# An antibody Fv against a bacterial ArsR-type domain

The target is an HTH arsR-type domain-containing protein from Bacteria, of a family best known for metal-responsive repressors. Its binding site poses a mixed chemical problem. Helices present greasy side chains (Ile6, Phe7, Leu77, Leu79, Trp80) beside acidic ones (Glu3, Glu76, Glu82), while Glu54 and the polar stretch from Asn70 to Ser72 lie close by. A binder must bury the first kind and satisfy the second.

Target sequence: MGESSIFKVLSDPQRRDILVMLREGRMSAGEIAEKLGVSPPALSYHLRLLKGAELVTEYKEKNFVYYELNTSVLQELILWVEQFGGRKA

Starting heavy and light variable domains: VH: QVQLVQSGAEVQKPGASVKVSCKASGYTFTTYLINWVRQATGQGLEWMGWMIPNSGKTGYAQKFQGRVTLTRNTSISTAYMELTSLRSEDTAVYYCATFRYLVFRSRTYESYWGQGTLVTVSS VL: DIQLTQSPSSLSASVGDSVTITCRASQGNIKETAWYQQRPGKVPEVLIYAGSKLQSGVPSRFSGSGSGTDFTLTISSLQPEDVATYYCQKYELFLVTFGQGTRLEIK

Binder residues are labelled heavy or light; all others belong to the target. Numbering is sequential along each chain, not an antibody scheme. Structures and binding effects alike are computed, not measured. Each step mutates the template, the best design so far.

Step 1. The mutations are heavy F104L/light G28P/light L93E. Heavy Phe104 packs on Glu3, Ile6, Phe7, Glu76, Leu77 and Trp80; light Gly28 just grazes Glu68; light Leu93 packs on Thr71 and hydrogen bonds to it through its backbone. Against the target, the triple mutant is predicted to perform worse than the template, which stays unchanged. The model gives no reliable pose, so new contacts cannot be read. Leucine lacks phenylalanine's ring and may fill the greasy surface less well, but the three effects are not separable.

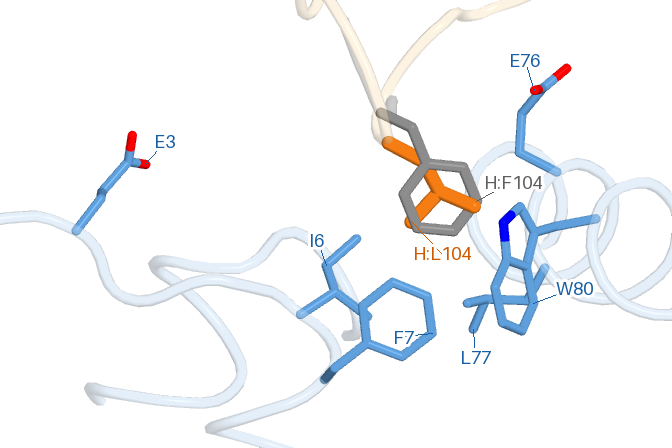
Heavy F104L, with the old side chain in gray, the new one in orange and target residues Glu3, Ile6, Phe7, Glu76, Leu77 and Trp80 in blue. The close-ups each come from a single predicted structure, whose polar contacts are dashed; some don't hold up in repeat predictions, and the text doesn't count them.

Step 2. The mutation is heavy L102R, in CDR-H3, where leucine makes only slight contact with Glu76. Should the binder carry L102R, its affinity for the target is predicted to rise, and arginine enters the template. Arg102 still only grazes Glu76, but a positive charge near an acid is plausibly favorable. Elsewhere, heavy Asn54 gains a hydrogen bond to the backbone of Gly85, and light Tyr91 now packs on Ser72.

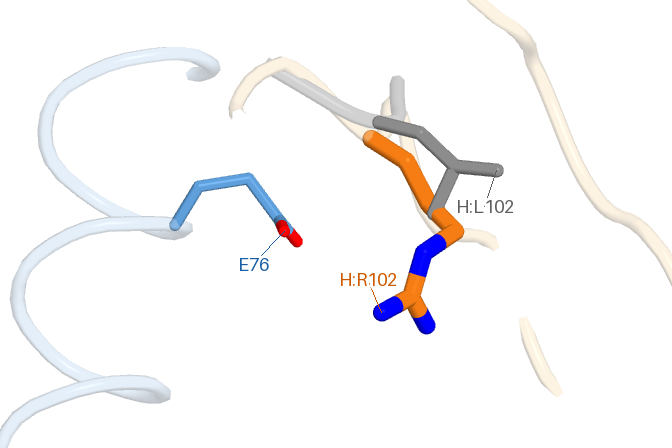
Heavy L102R beside target residue Glu76.

Step 3. The mutations are heavy T31V/heavy V103I/light E92Y. Heavy Thr31 packs on Gln83, heavy Val103 on Ile6, Val73 and Glu76, and light Glu92 brushes Thr71. In summary, a neutral change is predicted, and the template stays. Val31 loses steady contact; Ile103 trades Ile6 for Ser72; Tyr92 packs on Thr71 and hydrogen bonds to the backbone of Arg23. Gains and losses may simply offset each other, since heavy Tyr101 also loses its hydrogen bond to Glu54.

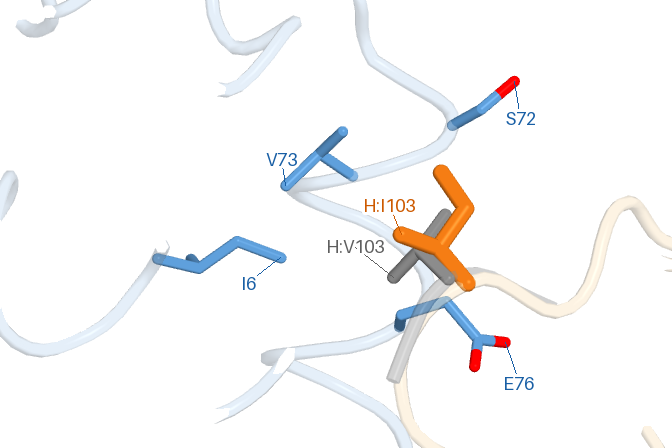
Heavy V103I with target residues Ile6, Ser72, Val73 and Glu76.

Step 4. The mutations are heavy I52R/heavy Y101K/heavy R107Y. Heavy Ile52 packs on Leu79 and Glu82. Heavy Tyr101 packs on Ser72 and Val73 and hydrogen bonds to Glu54. Heavy Arg107 forms a salt bridge with Glu54, packs on it and Met1, and hydrogen bonds to the backbone of Met1. Once the three are introduced, the binder is predicted to become a far weaker one, so none is kept. The pose is unreliable. One likely cost is that tyrosine at 107 cannot replace arginine's charge opposite Glu54.

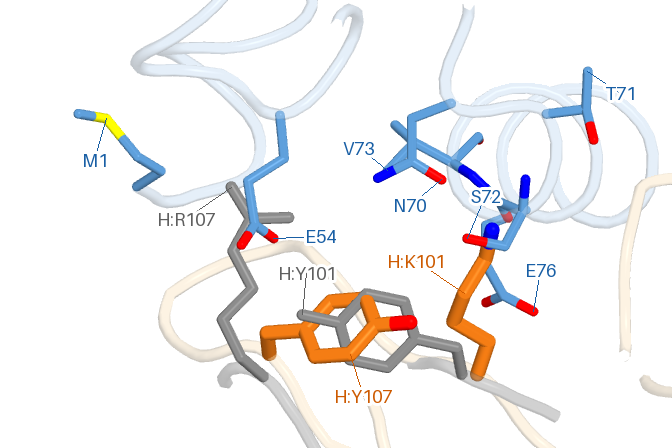
Heavy Y101K and R107Y, laid onto the earlier design's pose, near target residues Met1, Glu54, Asn70, Thr71, Ser72, Val73 and Glu76.

Step 5. The mutations are heavy T31N/heavy I52H/light E32I. Heavy Thr31 packs on Gln83 and heavy Ile52 on Leu79 and Glu82. Light Glu32 packs on Asn70 and Thr71, and hydrogen bonds to both the side chain and the backbone of Thr71. If these mutations are introduced, binding is predicted to weaken; the template stands. Again no dependable pose emerges. Isoleucine's side chain cannot form hydrogen bonds, so the link to Thr71 is probably lost, though the other two changes may contribute.

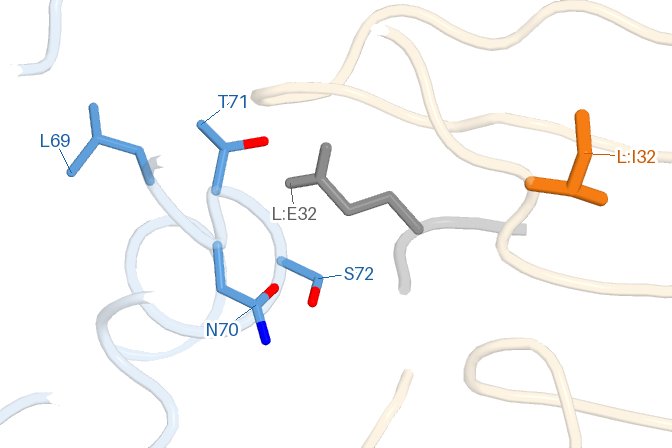
Light E32I, laid onto the earlier design's pose, near target residues Leu69, Asn70, Thr71 and Ser72.

Step 6. The mutations are heavy V103I/heavy R105T. Val103 packs on Ile6, Val73 and Glu76, whereas Arg105 has no steady contact with the target. Against the target, the double mutant is predicted to perform worse than the template, which is retained. The new pose is too uncertain to read. Since Arg105 touches nothing steadily, contacts do not explain the loss; removing a positive charge near an acidic surface is one possibility.

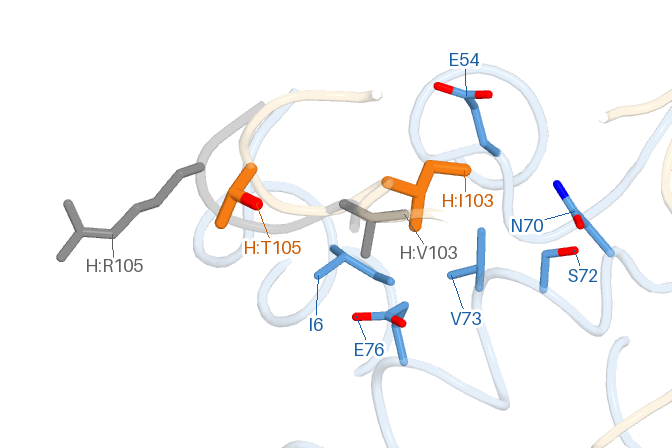
Heavy V103I and R105T near target residues Ile6, Glu54, Asn70, Ser72, Val73 and Glu76.

Step 7. The mutations are heavy Y101H/light Y91H/light E92Y. Heavy Tyr101 packs on Ser72 and Val73 and hydrogen bonds to Glu54; light Tyr91 packs on Ser72; light Glu92 grazes Thr71. Should the binder carry all three, its affinity is predicted to rise, and all three join the template. His101 keeps only the packing on Ser72, while His91 adds a hydrogen bond to Ser72 and Tyr92 packs on Thr71. Light Asn29 also gains contacts with Thr57 and Leu69, but light Lys53 loses its salt bridge with Glu54. The smaller, polar histidine may suit Ser72 at light 91, yet the gain belongs to the set.

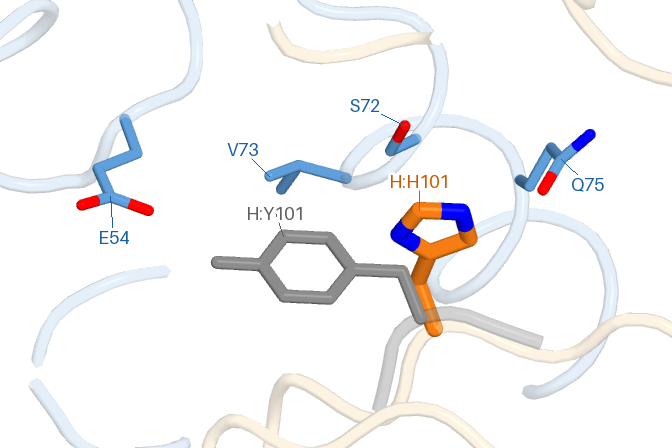
Heavy Y101H near target residues Glu54, Ser72, Val73 and Gln75.

Step 8. The mutations are heavy V103Y/heavy R107Q/light L93Q. Val103 packs on Val73 and Glu76; Arg107 packs on Glu54 and forms a salt bridge with it; light Leu93 packs on Thr71 and Leu74, with backbone hydrogen bonds to Thr71 and Gln75. In summary, a setback is predicted, and the template is unchanged. Tyr103 actually gains contacts, including a hydrogen bond to Ser72. Gln107 keeps only a hydrogen bond to Glu54, and Gln93 only the backbone bond to Thr71. Trading arginine's charge for a neutral side chain is a likely part of the cost.

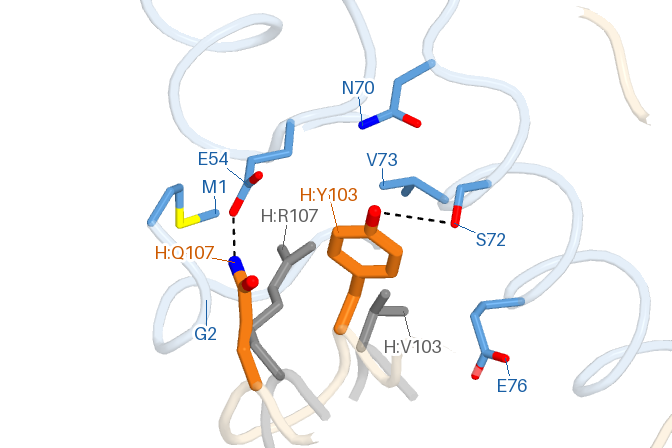
Heavy V103Y and R107Q near target residues Met1, Gly2, Glu54, Asn70, Ser72, Val73 and Glu76.

Step 9. The mutations are heavy P53L/light L95A, at two positions with no steady target contact. Once both are introduced, the binder is predicted to become a tighter one, and the template takes up both. Neither new residue touches the target steadily. Around them, heavy Leu33 and Ile52 regain packing on Leu79, while heavy Asn54 loses its hydrogen bond to the backbone of Gly85. These mixed shifts do not clearly explain the gain.

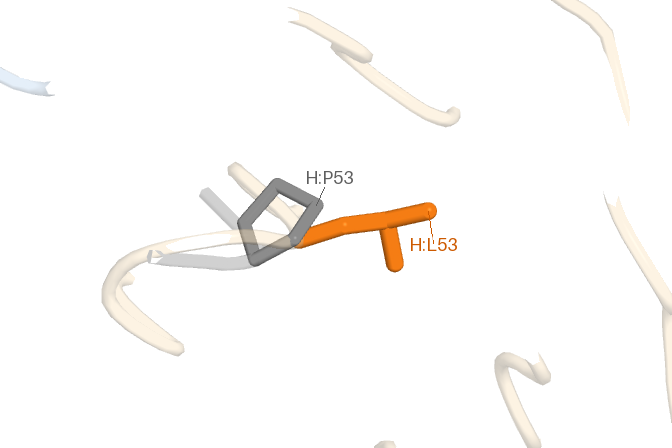
Heavy P53L, with no target residue close enough to be drawn.

Step 10. The mutations are heavy H101R/light E32S/light L93G. His101 packs on Ser72; light Glu32 packs on Thr71 and hydrogen bonds to its side chain and backbone; light Leu93 packs on Thr71 and Leu74, with backbone hydrogen bonds to Thr71 and Gln75. If the three are introduced, binding is predicted to weaken greatly, and the template holds. Arg101 gains a salt bridge with Glu54, but Ser32 and Gly93 merely graze their neighbors. The smaller light-chain residues probably give up more than the new salt bridge returns.

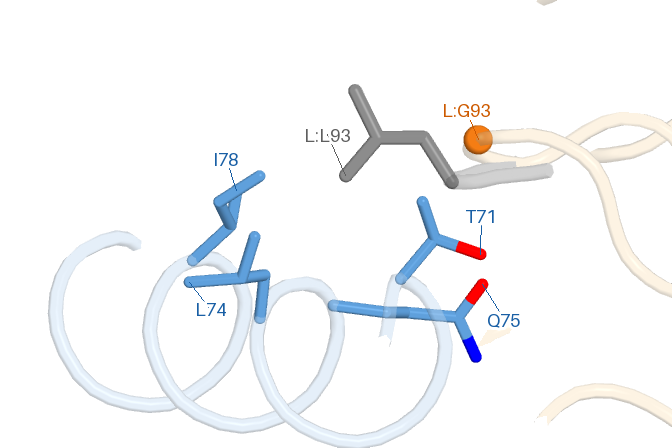
Light L93G near target residues Thr71, Leu74, Gln75 and Ile78.

Step 11. The mutation is heavy V103I alone. Val103 packs on Ile6, Val73 and Glu76. Against the target, the V103I form is predicted to perform on a par with the template, which keeps valine. Ile103 still packs on Val73 and Glu76 but not Ile6. The two side chains are similarly greasy and differ little in size, which fits the even result.

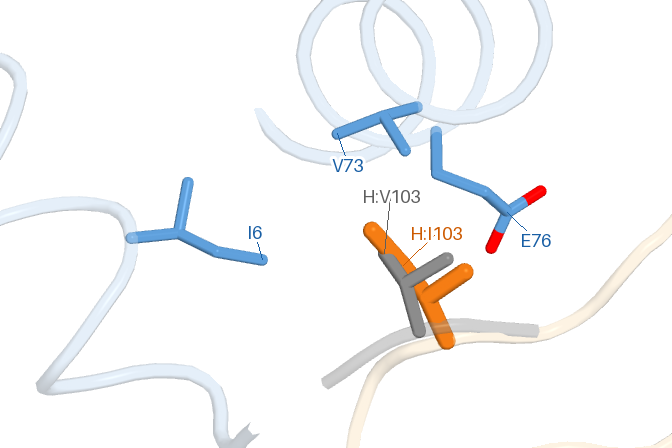
Heavy V103I with target residues Ile6, Val73 and Glu76.

Step 12. The mutations are heavy V103I/heavy R105T/light T33S. Val103 has the contacts just described; heavy Arg105 and light Thr33 have no steady ones. Should the binder carry all three, its affinity is predicted to fall, and none is adopted. Ile103 packs on Met1, Ser72, Val73 and Glu76, while Thr105 and Ser33 touch nothing steadily. With V103I neutral by itself, suspicion falls on R105T, also present in step 6, although T33S is not excluded and the contacts offer no clear cause.

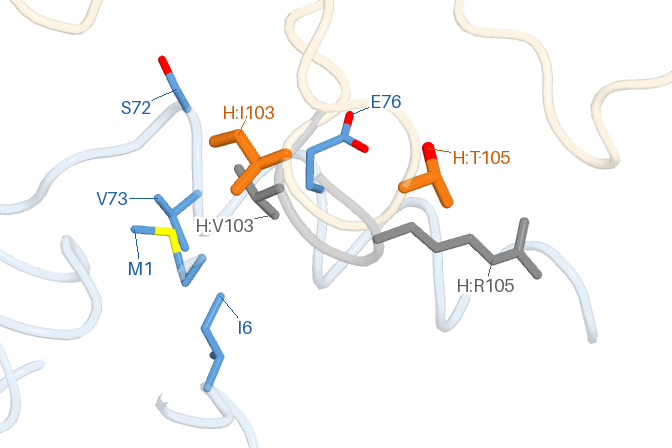
Heavy V103I and R105T near target residues Met1, Ile6, Ser72, Val73 and Glu76.

Step 13. The mutation is light F94M alone. Phe94, in CDR-L3, packs on Gln75, Ile78 and Leu79. In summary, a setback is predicted, and phenylalanine stays in the template. Met94 packs only on Gln75. Methionine is greasy but lacks the aromatic ring, and probably covers Ile78 and Leu79 less well.

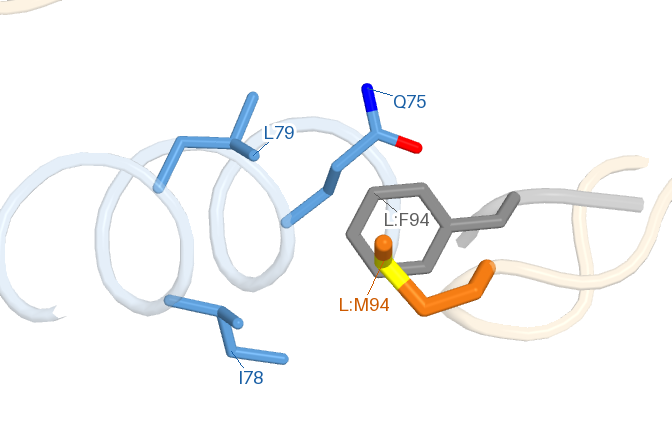
Light F94M near target residues Gln75, Ile78 and Leu79.

Step 14. The mutations are heavy R102L/light H91Q/light Y92E. Heavy Arg102 grazes Glu76; light His91 packs on Ser72 and hydrogen bonds to it; light Tyr92 packs on Thr71 and hydrogen bonds to the backbone of Arg23. Once these are introduced, the binder is predicted to become a weaker one, so the template remains. Leu102 still grazes Glu76, while Gln91 and Glu92 make only slight contacts. Losing tyrosine's ring against Thr71 may contribute, but the shares are unknown.

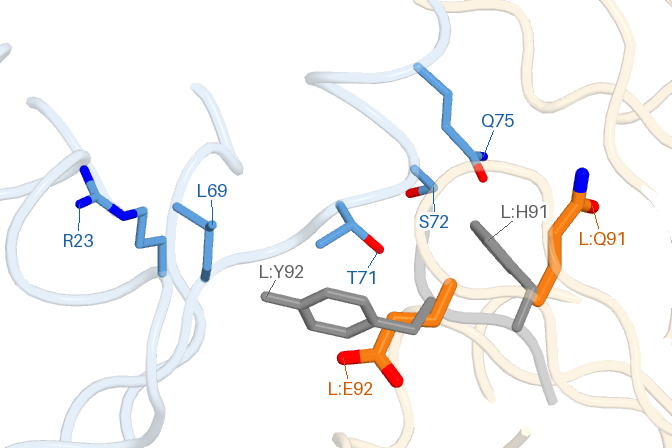
Light H91Q and Y92E near target residues Arg23, Leu69, Thr71, Ser72 and Gln75.

Step 15. The mutations are heavy S55A/heavy R100S. Ser55 hydrogen bonds to Glu82; Arg100 forms a salt bridge with Glu76 and packs on Leu79. If both are introduced, binding is predicted to weaken greatly, and both are dropped. Ala55 only brushes Glu82, Gly85 and Gly86, and Ser100 has no steady contact. Heavy Arg102 picks up a salt bridge with Glu76, apparently too little to compensate for polar partners lost at two acids.

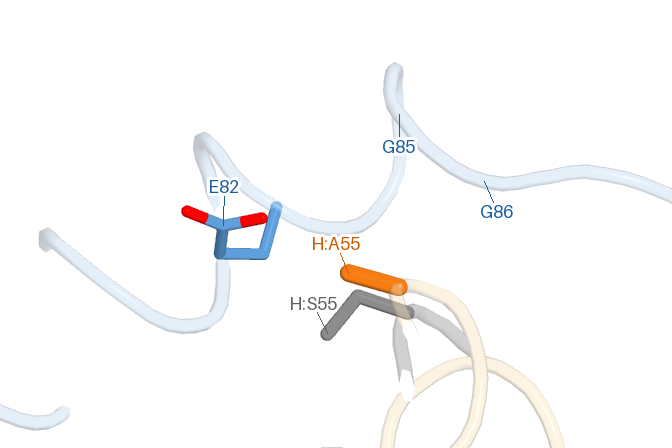
Heavy S55A near target residues Glu82, Gly85 and Gly86.

Step 16. The mutations are heavy S55R/light G28H/light F94N. Ser55 hydrogen bonds to Glu82, light Gly28 grazes Glu68, and light Phe94 packs on Gln75, Ile78 and Leu79. Against the target, the triple mutant is predicted to perform far worse than the template, which is kept. Arg55 does form a salt bridge with Glu82 and packs on Gly85, but His28 and Asn94 make only faint contacts. Small, polar asparagine is a poor match for the greasy surface under Phe94, a likely contributor.

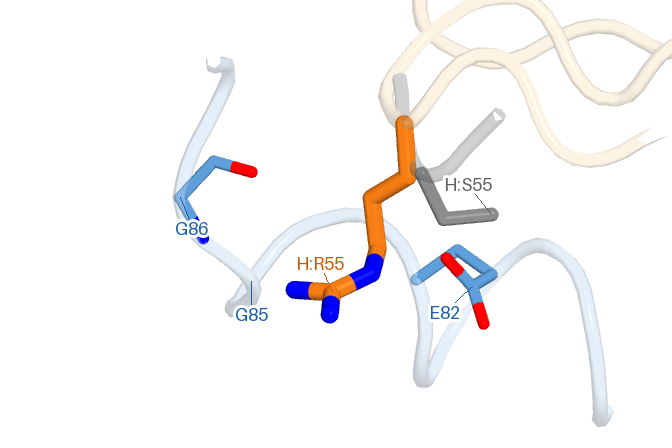
Heavy S55R near target residues Glu82, Gly85 and Gly86.

Step 17. The mutations are heavy N54L/light L93F/light F94D. Asn54 hydrogen bonds to the backbone of Glu82; light Leu93 packs on Thr71 and Leu74, with backbone hydrogen bonds to Thr71 and Gln75; light Phe94 packs on Gln75, Ile78 and Leu79. Should the binder carry all three, its affinity is predicted to fall sharply, and the template stays. No trustworthy pose is available. Aspartate would set a charge against greasy Ile78 and Leu79, probably one cost among several.

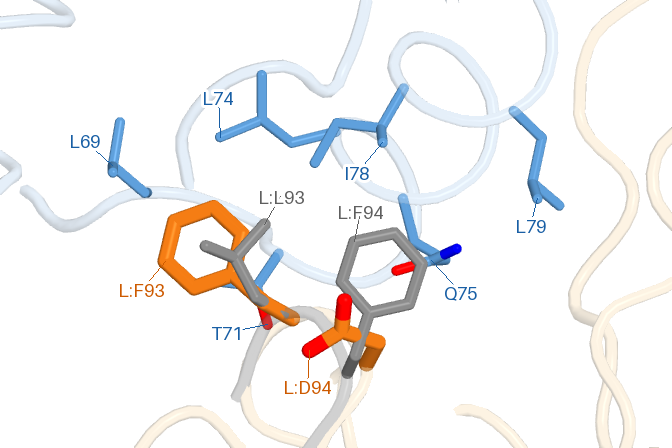
Light L93F and F94D near target residues Leu69, Thr71, Leu74, Gln75, Ile78 and Leu79.

Step 18. The mutations are heavy T31Q/heavy F104Y/light H91L. Thr31 packs on Gln83. Phe104 packs on Glu3, Ile6, Phe7, Glu76, Leu77 and Trp80, with a backbone-to-backbone hydrogen bond to Glu3. Light His91 packs on Ser72 and hydrogen bonds to it. In summary, a setback is predicted, and the template is not replaced. Gln31 and Leu91 make only slight contacts, while Tyr104 packs on Met1, Glu3 and Glu76 and its backbone hydrogen bonds to Glu76. Tyrosine's added hydroxyl may sit poorly in so greasy a site.

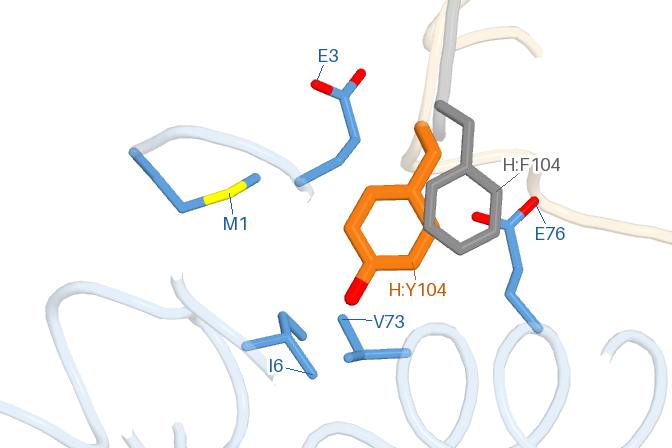
Heavy F104Y, with the old binder laid onto the new pose, near target residues Met1, Glu3, Ile6, Val73 and Glu76.

The best design is therefore the template set at step 9, carrying heavy P53L/Y101H/L102R and light Y91H/E92Y/L95A. It is predicted to bind far better than the start, with moderate confidence in its modelled interface.

Final heavy and light variable domains: VH: QVQLVQSGAEVQKPGASVKVSCKASGYTFTTYLINWVRQATGQGLEWMGWMILNSGKTGYAQKFQGRVTLTRNTSISTAYMELTSLRSEDTAVYYCATFRHRVFRSRTYESYWGQGTLVTVSS VL: DIQLTQSPSSLSASVGDSVTITCRASQGNIKETAWYQQRPGKVPEVLIYAGSKLQSGVPSRFSGSGSGTDFTLTISSLQPEDVATYYCQKHYLFAVTFGQGTRLEIK

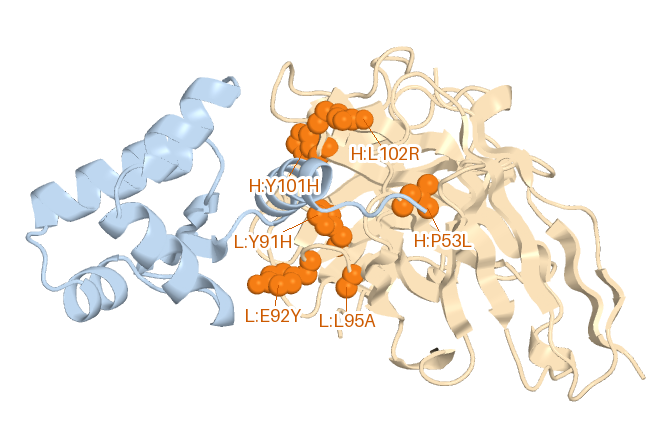
The whole final complex, with the target in pale blue, the binder in pale orange and the side chains that differ from the start as orange spheres.

What does this target want from a binder? The predictions favor aromatic, greasy side chains at two anchors. Light Phe94 covers Ile78 and Leu79, and even methionine alone costs affinity there. Heavy Phe104 sits among Ile6, Phe7, Leu77 and Trp80; leucine and tyrosine both appear only in weaker sets. Heavy 103 accepts valine or isoleucine equally.

Around these anchors, the acids call for polar or positive partners: heavy Arg107 for Glu54, Arg100 for Glu76, and Ser55 and Lys57 for Glu82. Arginine at heavy 102 helps on its own, and Arg105 seems worth keeping despite lacking contacts. More charge is not always better, however: arginine at heavy 52, 55 or 101 occurs only in much weaker combinations.

Toward Thr71 and Ser72, the predictions favor light Glu32, His91, Tyr92 and Leu93. Every replacement tried at light 93, whether acidic, polar, tiny or aromatic, comes in a losing set, though never alone. What to avoid, then, is polarity or charge at light 94, and probably the loss of charge at heavy 107 or of hydrogen-bonding ability at light 32.